Student: Which surface does this minibinder cover on its target, an AsnC family transcriptional regulator from Pseudomonadota?

The target is: MDKYDKEILSVLLENGKIQLSELSKKTNLSVSSCQRRVKNLEESGVIESYQAVVNPKLVGMGFQALVFITLSQAAGEKITEFEKALEKISCIIEAHRIFGEQDYVLLVATPDLTAYQEAYDTQLSSLPNIKKVETTLLMKEIIPHRIIL

The starting binder is: SPEREYRRALARVLRGFRRLIRFLLARGLDVTRIAFYPEDNPRIIVSLANGEVWVVDSRGRITKERQ

This is the structural model for those sequences.
Amino acid sequence: MDKYDKEILSVLLENGKIQLSELSKKTNLSVSSCQRRVKNLEESGVIESYQAVVNPKLVGMGFQALVFITLSQAAGEKITEFEKALEKISCIIEAHRIFGEQDYVLLVATPDLTAYQEAYDTQLSSLPNIKKVETTLLMKEIIPHRIIL
Amino acid sequence: SPEREYRRALARVLRGFRRLIRFLLARGLDVTRIAFYPEDNPRIIVSLANGEVWVVDSRGRITKERQ
């Protein structure tokens, strides 16, 4: 990946809908070169996907929390069973298996605390092999998720 | 059976949790943390921005801890 590919990525990170003609102007590459480089970045998997970034507050998802889960038995089939159950819970927008005392960290989003309580009651409480679930409500997002090139 | 007893305790805790959240919201109190311990003695612990800590025990009873 050369400096031109990095410049293309930097532009796309700010505007994934940019037209090739405008990308050509910003990078000082021909339109055909931009098209070829973007295609190569997509085919190689450097560019994984294009998605809209949505403001959660403006779509009625103003409640967000970090949820830490400790399993009773964090091994083998128990891990697989738990992870498959997580995939079915729509309020979970990110989930990571982590090292340490806690086994998982989730980022959840719901309209409000009442909606979270209902999701907790009907979905999270039924997850298998739970020893502990700790929810910490988020006060403020300081830096959104991003890659810096 | 022990399994049925456990499931009944869990249901009581979750109903108590719903009542506690409604109670706290009606009073304008801000929740900051929720801890759920489903095993053995099911309970939920709710922490508020004002420093108060509330507990829902396995019988579904709601109590406020000291401090």
């Amino acid at each position: 990946m050369d400096k031109y590919d990095k410049e293309i990525l930097s532009v796309l990170l700010e505007n994934g809908k940019i037209q090739l003609s405008e990308l050509s102007k910003k990078t000082n590459l021909s339109v055909s070169s931009c098209q070829r480089r973007v295609k190569n970045l997509e085919e190689s998997g450097v560019i994984e996907s294009y998605q809209a970034v949505v403001n959660p507050k403006l779509v009625g998802m103003g409640f967000q929390a970090l949820v830490f889960i400790t399993l009773s038995q964090a091994a083998g089939e128990k891990i697989t069973e738990f992870e498959k159950a997580l995939e079915k819970i729509s309020c979970i927008i990110e989930a990571h298996r982590i090292f340490g005392e806690q086994d998982y960290v989730l980022l959840v989003a719901t309209p409000d605390l009442t909606a979270y309580q209902e999701a907790y009651d009907t979905q999270l409480s039924s997850l298998p092999n739970i020893k502990k679930v700790e929810t910490t409500l988020l006060m403020k997002e300081i830096i959104p998720h991003r890659i810096i090139l | 059976s022990p399994e049925r007893e456990y499931r009944r305790a869990l249901a009581r805790v979750l109903r108590g949790f719903r009542r506690l959240i409604r109670f706290l919201l009606a009073r304008g109190l801000d929740v900051t943390r929720i801890a759920f311990y489903p095993e053995d003695n099911p309970r939920i612990i709710v922490s508020l921005a004002n420093g108060e800590v509330w507990v829902v025990d396995s019988r579904g009873r709601i109590t406020k801890e000291r401090q």

Tutor: It covers a strand and the helical surface beside it. The binder's first strand pairs with the backbone of target V133, T135 and L137, while its first helix lies against target L113, Q117, Y120, D121 and S125. The binder has 67 residues, so every higher number belongs to the target. All structures and outcomes here are computed, with no experiment to confirm them. Each trial changes the template, the best binder so far.

Student: Can I make L24V, R33K and P38A without losing predicted binding?

Tutor: Yes, binding is expected to improve, and this becomes the template. Loop residue A38 still touches target I130 and K131 and adds a backbone hydrogen bond with K131, plausibly because alanine has the amide hydrogen that proline lacks. Binder F36 also reaches I130. K33 keeps the salt bridge to E134, and position 24 makes no lasting contact either way. No single change can claim the gain.

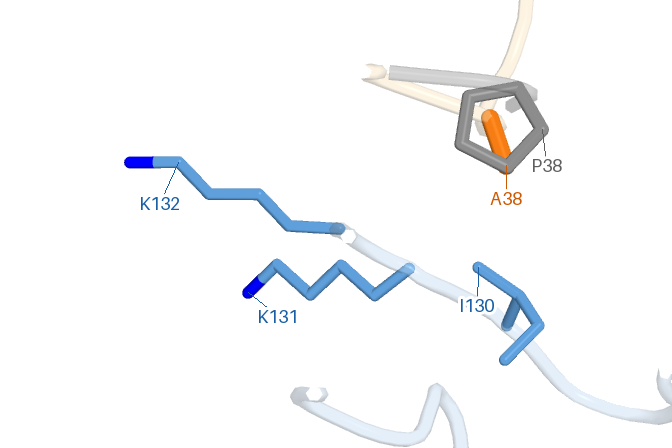
P38A is shown near target I130, K131 and K132, with the old side chain gray, the new one orange and target residues blue. Only one of the repeated predictions is pictured each time, with dashes for its possible hydrogen bonds; only those that persist from model to model count as bonds in the text.

Student: Quick check on L14A, V31N and A38I: gain, loss or wash?

Tutor: A large predicted loss. The variant has no reliable placement, so its contacts are unknown. In the template, L14 meets target D121 and S125, V31 meets L113 and L137, and A38 meets I130 and K131. Lost helix packing, a polar group among leucines or a crowded loop could each contribute.

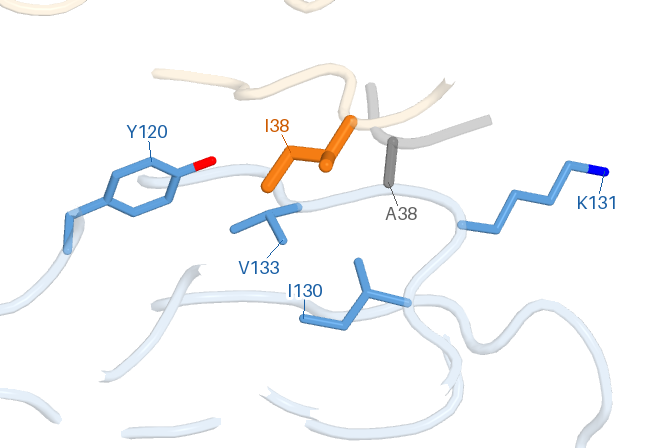
A38I is shown with target Y120, I130, K131 and V133.

Student: If we make L14N and A35I, do we lose modelled affinity?

Tutor: No, it is predicted to stay about level, and the template stands. N14 hydrogen bonds to target D121 and S125, where leucine simply rested. On the strand, I35 leans on K132 and E134, whereas alanine only grazed the target. Binder L25 loses L113, so gains and losses may cancel.

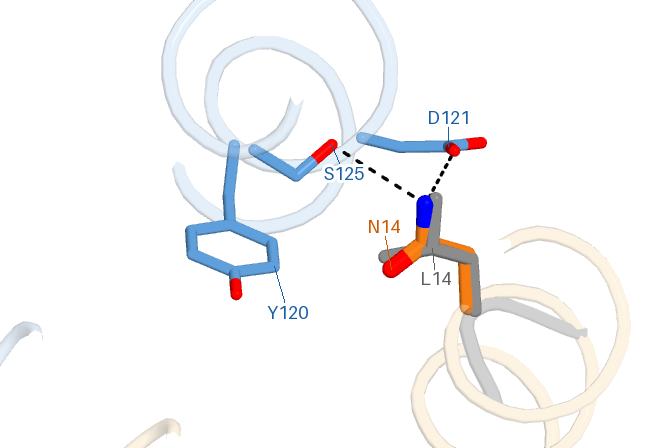
L14N is shown with target Y120, D121 and S125.

Student: Is the variant with I34S and Y37K predicted to bind more tightly than the template?

Tutor: No, far less tightly in the prediction, which finds no dependable bound arrangement. Template I34 sits against target Y116 and Y120, while Y37 touches and hydrogen bonds to K132. Serine probably leaves the aromatic patch uncovered, and lysine may repel K132.

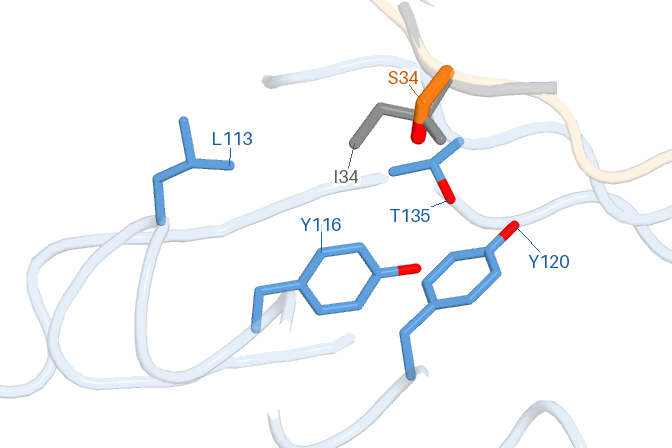
I34S is overlaid on the template's pose, beside target L113, Y116, Y120 and T135.

Student: How would you classify I34T, Y37G and E39Q: enhancing, neutral or detrimental?

Tutor: Strongly detrimental to predicted affinity, again with no trustworthy placement. Threonine keeps isoleucine's branching but brings a hydroxyl toward the target's tyrosines. Glycine removes the ring lying on K132 and may loosen the strand, while Q39 removes a negative charge near K131. Their effects cannot be separated.

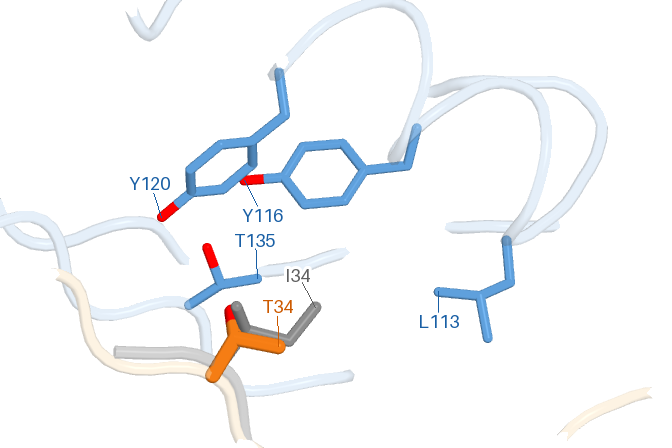
I34T is overlaid on the template's pose, beside target L113, Y116, Y120 and T135.

Student: Rate R18I with V31I: helps, hurts or neutral?

Tutor: It hurts predicted binding badly. Position 18 still touches target Q117, and position 31 still touches L113 and L137, but binder I34 loses Y116. Extra bulk at 31 might shift the strand, though the contacts hardly explain so large a drop.

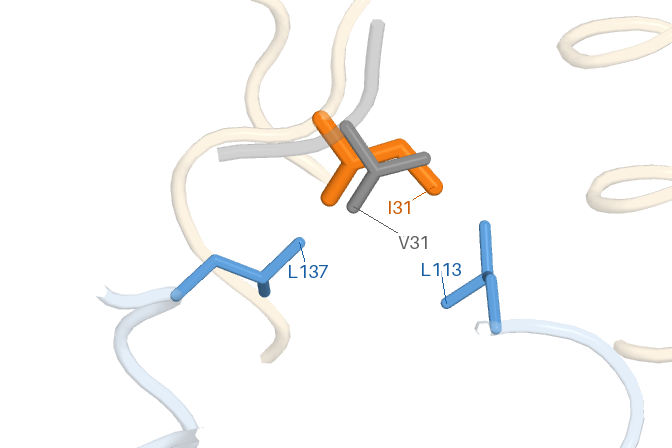
V31I is shown with target L113 and L137.

Student: Can I make L10F and L25H without sacrificing expected binding?

Tutor: No, predicted binding drops steeply. L10 only skims target S125, and phenylalanine finds no stable partner. H25 gives up leucine's contact with L113 and merely brushes T114. Binder L14 also loses D121, and V31 loses L137, suggesting that these helix changes disturb how the binder sits.

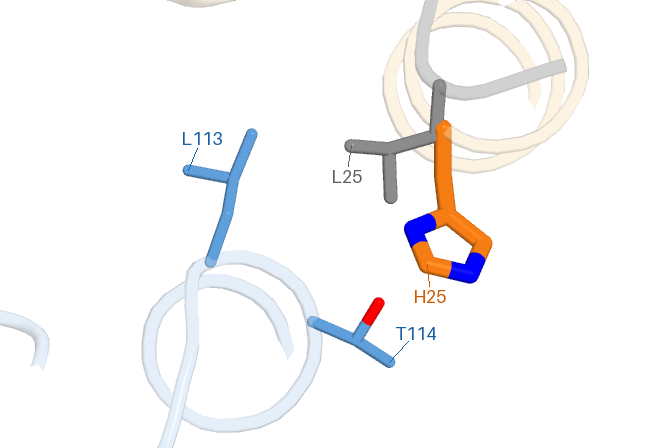
L25H is shown with target L113 and T114.

Student: Are A35L and F36Y a gain, a loss or a wash?

Tutor: A predicted wash, so neither is carried forward. L35 rests on target E134, which alanine scarcely reached. Y36 keeps phenylalanine's contacts with Y120 and V133, including the backbone bond to V133, but loses I130. Keeping an aromatic ring may be what makes this tolerable.

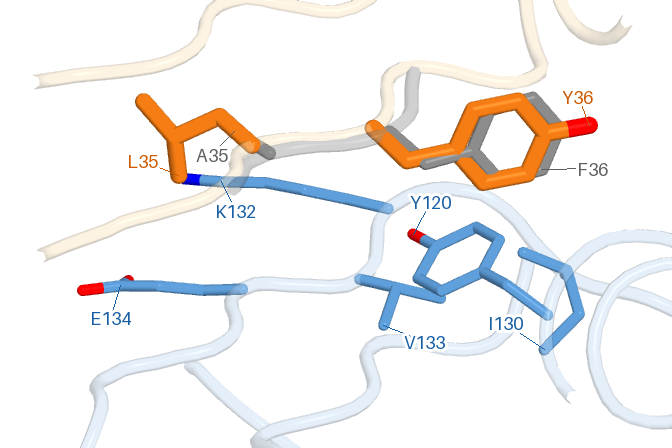
F36Y and A35L are shown with target Y120, I130, K132, V133 and E134.

Student: With L14R and A38P, do we lose computed affinity?

Tutor: Yes, computed affinity falls sharply. R14 adds hydrogen bonds to target S125, S126 and the backbone of D121. However, proline removes the backbone bond with K131, and binder F36 trades I130 for S125 and a bond to Y120. That reverses the contacts gained in the first trial, which points toward proline, though arginine may share the blame.

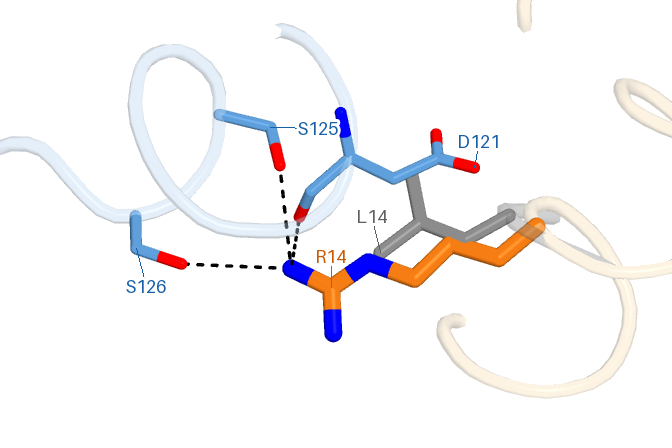
L14R is shown with target D121, S125 and S126.

Student: Do F17M, T32L and Y37E give tighter predicted binding than the template?

Tutor: No, it is predicted to be weaker. M17 still meets target Q117 and Y120, and L32 keeps the backbone bond with L137. E37 touches K132 but loses tyrosine's hydrogen bond, and no salt bridge appears despite the opposite charges. Binder L25 also loses L113, and I34 loses Y116, so looser packing may be responsible.

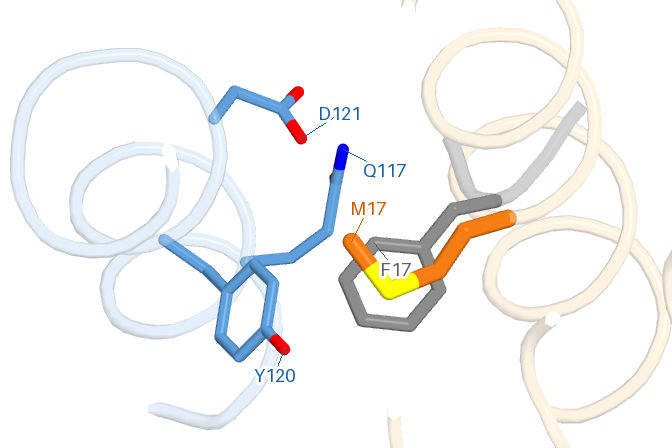
F17M is shown with target Q117, Y120 and D121.

Student: Are F17P, A35F and A38T enhancing, neutral or detrimental?

Tutor: Severely detrimental in the prediction, with no credible complex to inspect. Proline removes the ring facing target Q117 and Y120 and probably distorts the binder's helix. The larger side chains at strand position 35 and loop position 38 could also interfere.

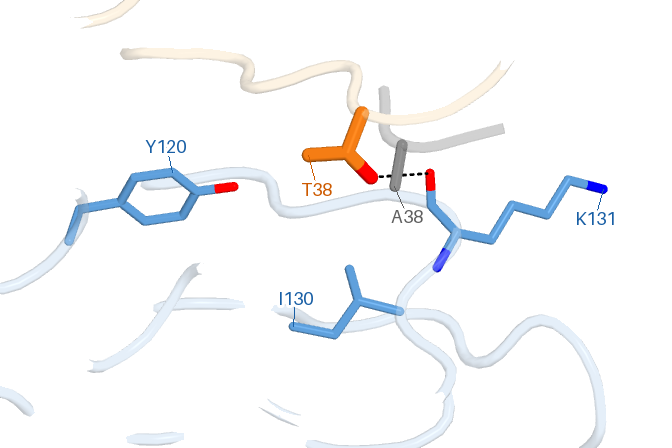
A38T is shown with target Y120, I130 and K131.

Student: How do L25V and A35I rate: helpful, harmful or neutral?

Tutor: Helpful to predicted binding, and this becomes the template. I35 lies against target K132 and E134, covering more than alanine did, and its branched shape suits a strand. The shorter V25 eases off L113, only brushing it and T114. A35I gave no net gain alongside L14N, so its companion change seems to matter.

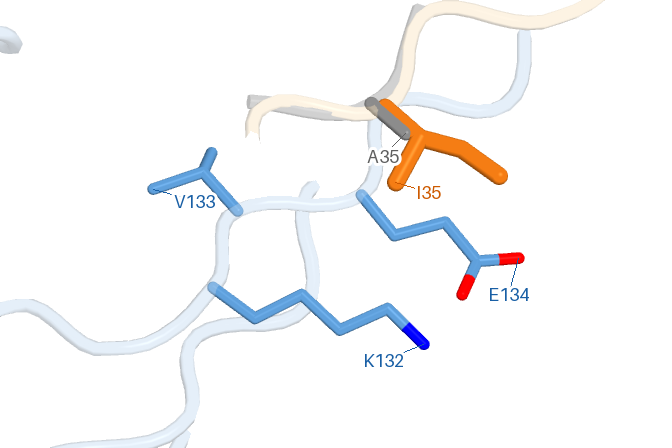
A35I is shown with target K132, V133 and E134.

Student: Could I introduce F17N and I35A and keep the predicted binding?

Tutor: No, it is expected to drop a long way. N17 loses target Y120 and hardly reaches Q117, while A35 gives up the packing on K132 and E134. Binder I34 also loses Y116, and E39 loses a hydrogen bond to S72. Helix and strand both shed nonpolar surface, which likely loosens the fit.

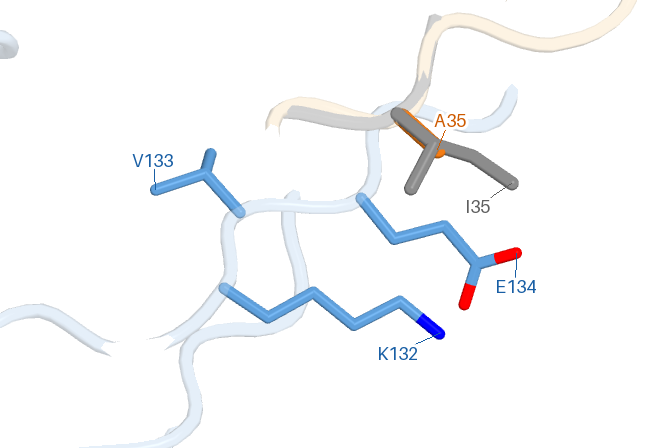
I35A is shown with target K132, V133 and E134.

Student: A quick check on L14N, R18K and F36K: gain, loss or wash?

Tutor: A predicted loss. In this template L14 rests on target Y120 and S125, which asparagine only grazes. K18 keeps Q117. K36 retains Y120 and the backbone bond, but no longer packs against I130 or V133. A charged chain is probably a poor substitute for a ring among these nonpolar residues.

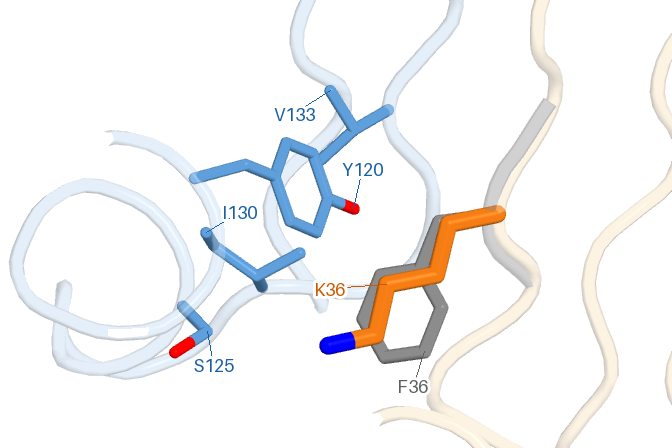
F36K is shown with target Y120, S125, I130 and V133.

Student: If we make T32V and E52Q, does modelled affinity fall?

Tutor: No, modelled affinity is roughly kept, and the template stays. Position 32 bonds to target L137 through its backbone, which valine supplies as well as threonine does. Position 52, on the binder's third strand, has no persistent target contact before or after.

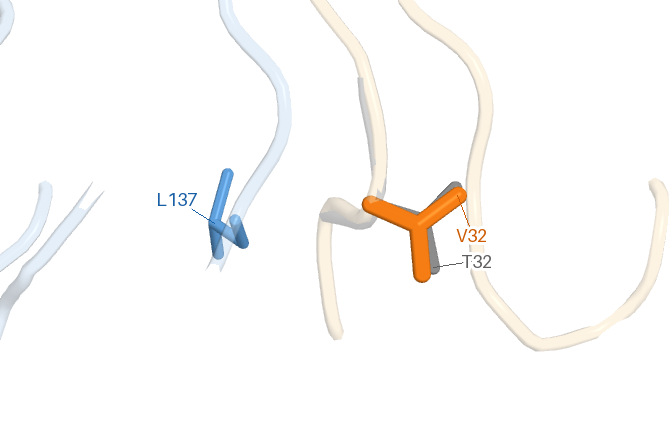
T32V is shown with target L137.

Student: Is the variant with F17H, F36L and E39D expected to bind more tightly than the template?

Tutor: No, less tightly by prediction. H17 keeps target Y120 and hydrogen bonds to D121, but loses Q117. L36 keeps Y120 and V133 while trading I130 for S125. The shorter D39 loses the bond to S72 and scarcely reaches K131. Y120 also exchanges binder L14 for I34 as a neighbour. The new contacts apparently fail to repay the lost ones.

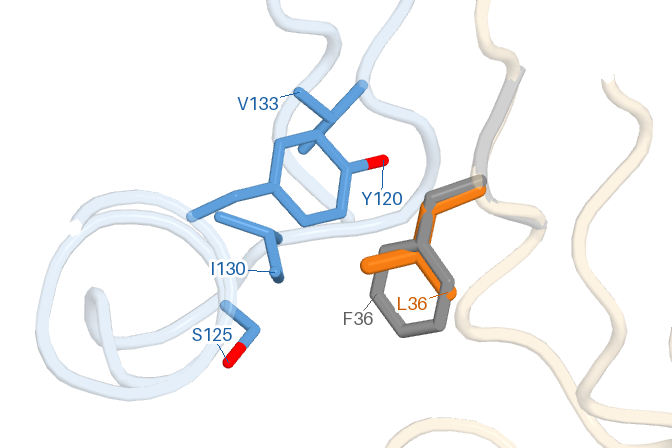
F36L is shown with target Y120, S125, I130 and V133.

Student: Which design comes out best overall?

Tutor: The template from the twelfth trial, carrying L24V, L25V, R33K, A35I and P38A. It is predicted to bind far better than the start, with a confidently modelled interface.

Its sequence is: SPEREYRRALARVLRGFRRLIRFVVARGLDVTKIIFYAEDNPRIIVSLANGEVWVVDSRGRITKERQ

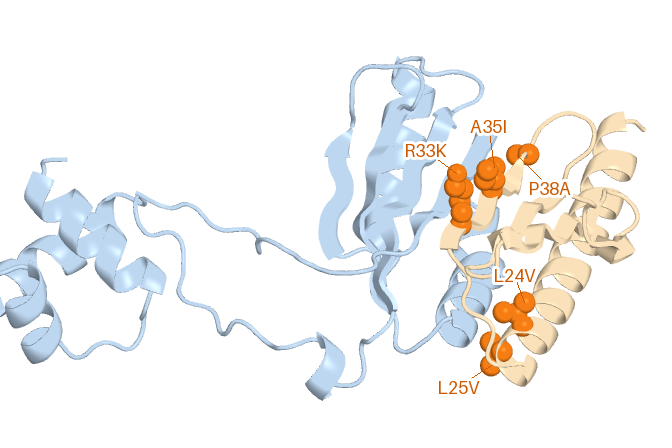
The final complex is shown with the target pale blue, the binder pale orange and side chains that differ from the start as orange spheres.

Student: What does this target want from a binder?

Tutor: The predictions favor a paired strand backed by nonpolar packing, though the changes came in groups, so individual preferences are inferences. Binder positions 32, 34, 36 and 38 make backbone bonds to target L137, T135, V133 and K131. The favored side chains are isoleucine at 34 against Y116, isoleucine at 35 across K132 and E134, an aromatic ring at 36 by Y120 and V133, and alanine at 38. Binder K33, Y37 and E39 serve the polar target residues E134, K132 and S72.

On the helix, the predictions favor keeping L14 and F17 against target Y120, R18 by Q117 and I21 by L113, with the loop's V31 between L113 and L137. They disfavor proline at 17 or 38, small polar residues at 34, and giving up the rings at 17, 36 or 37, even when the replacement offers a hydrogen bond or a complementary charge.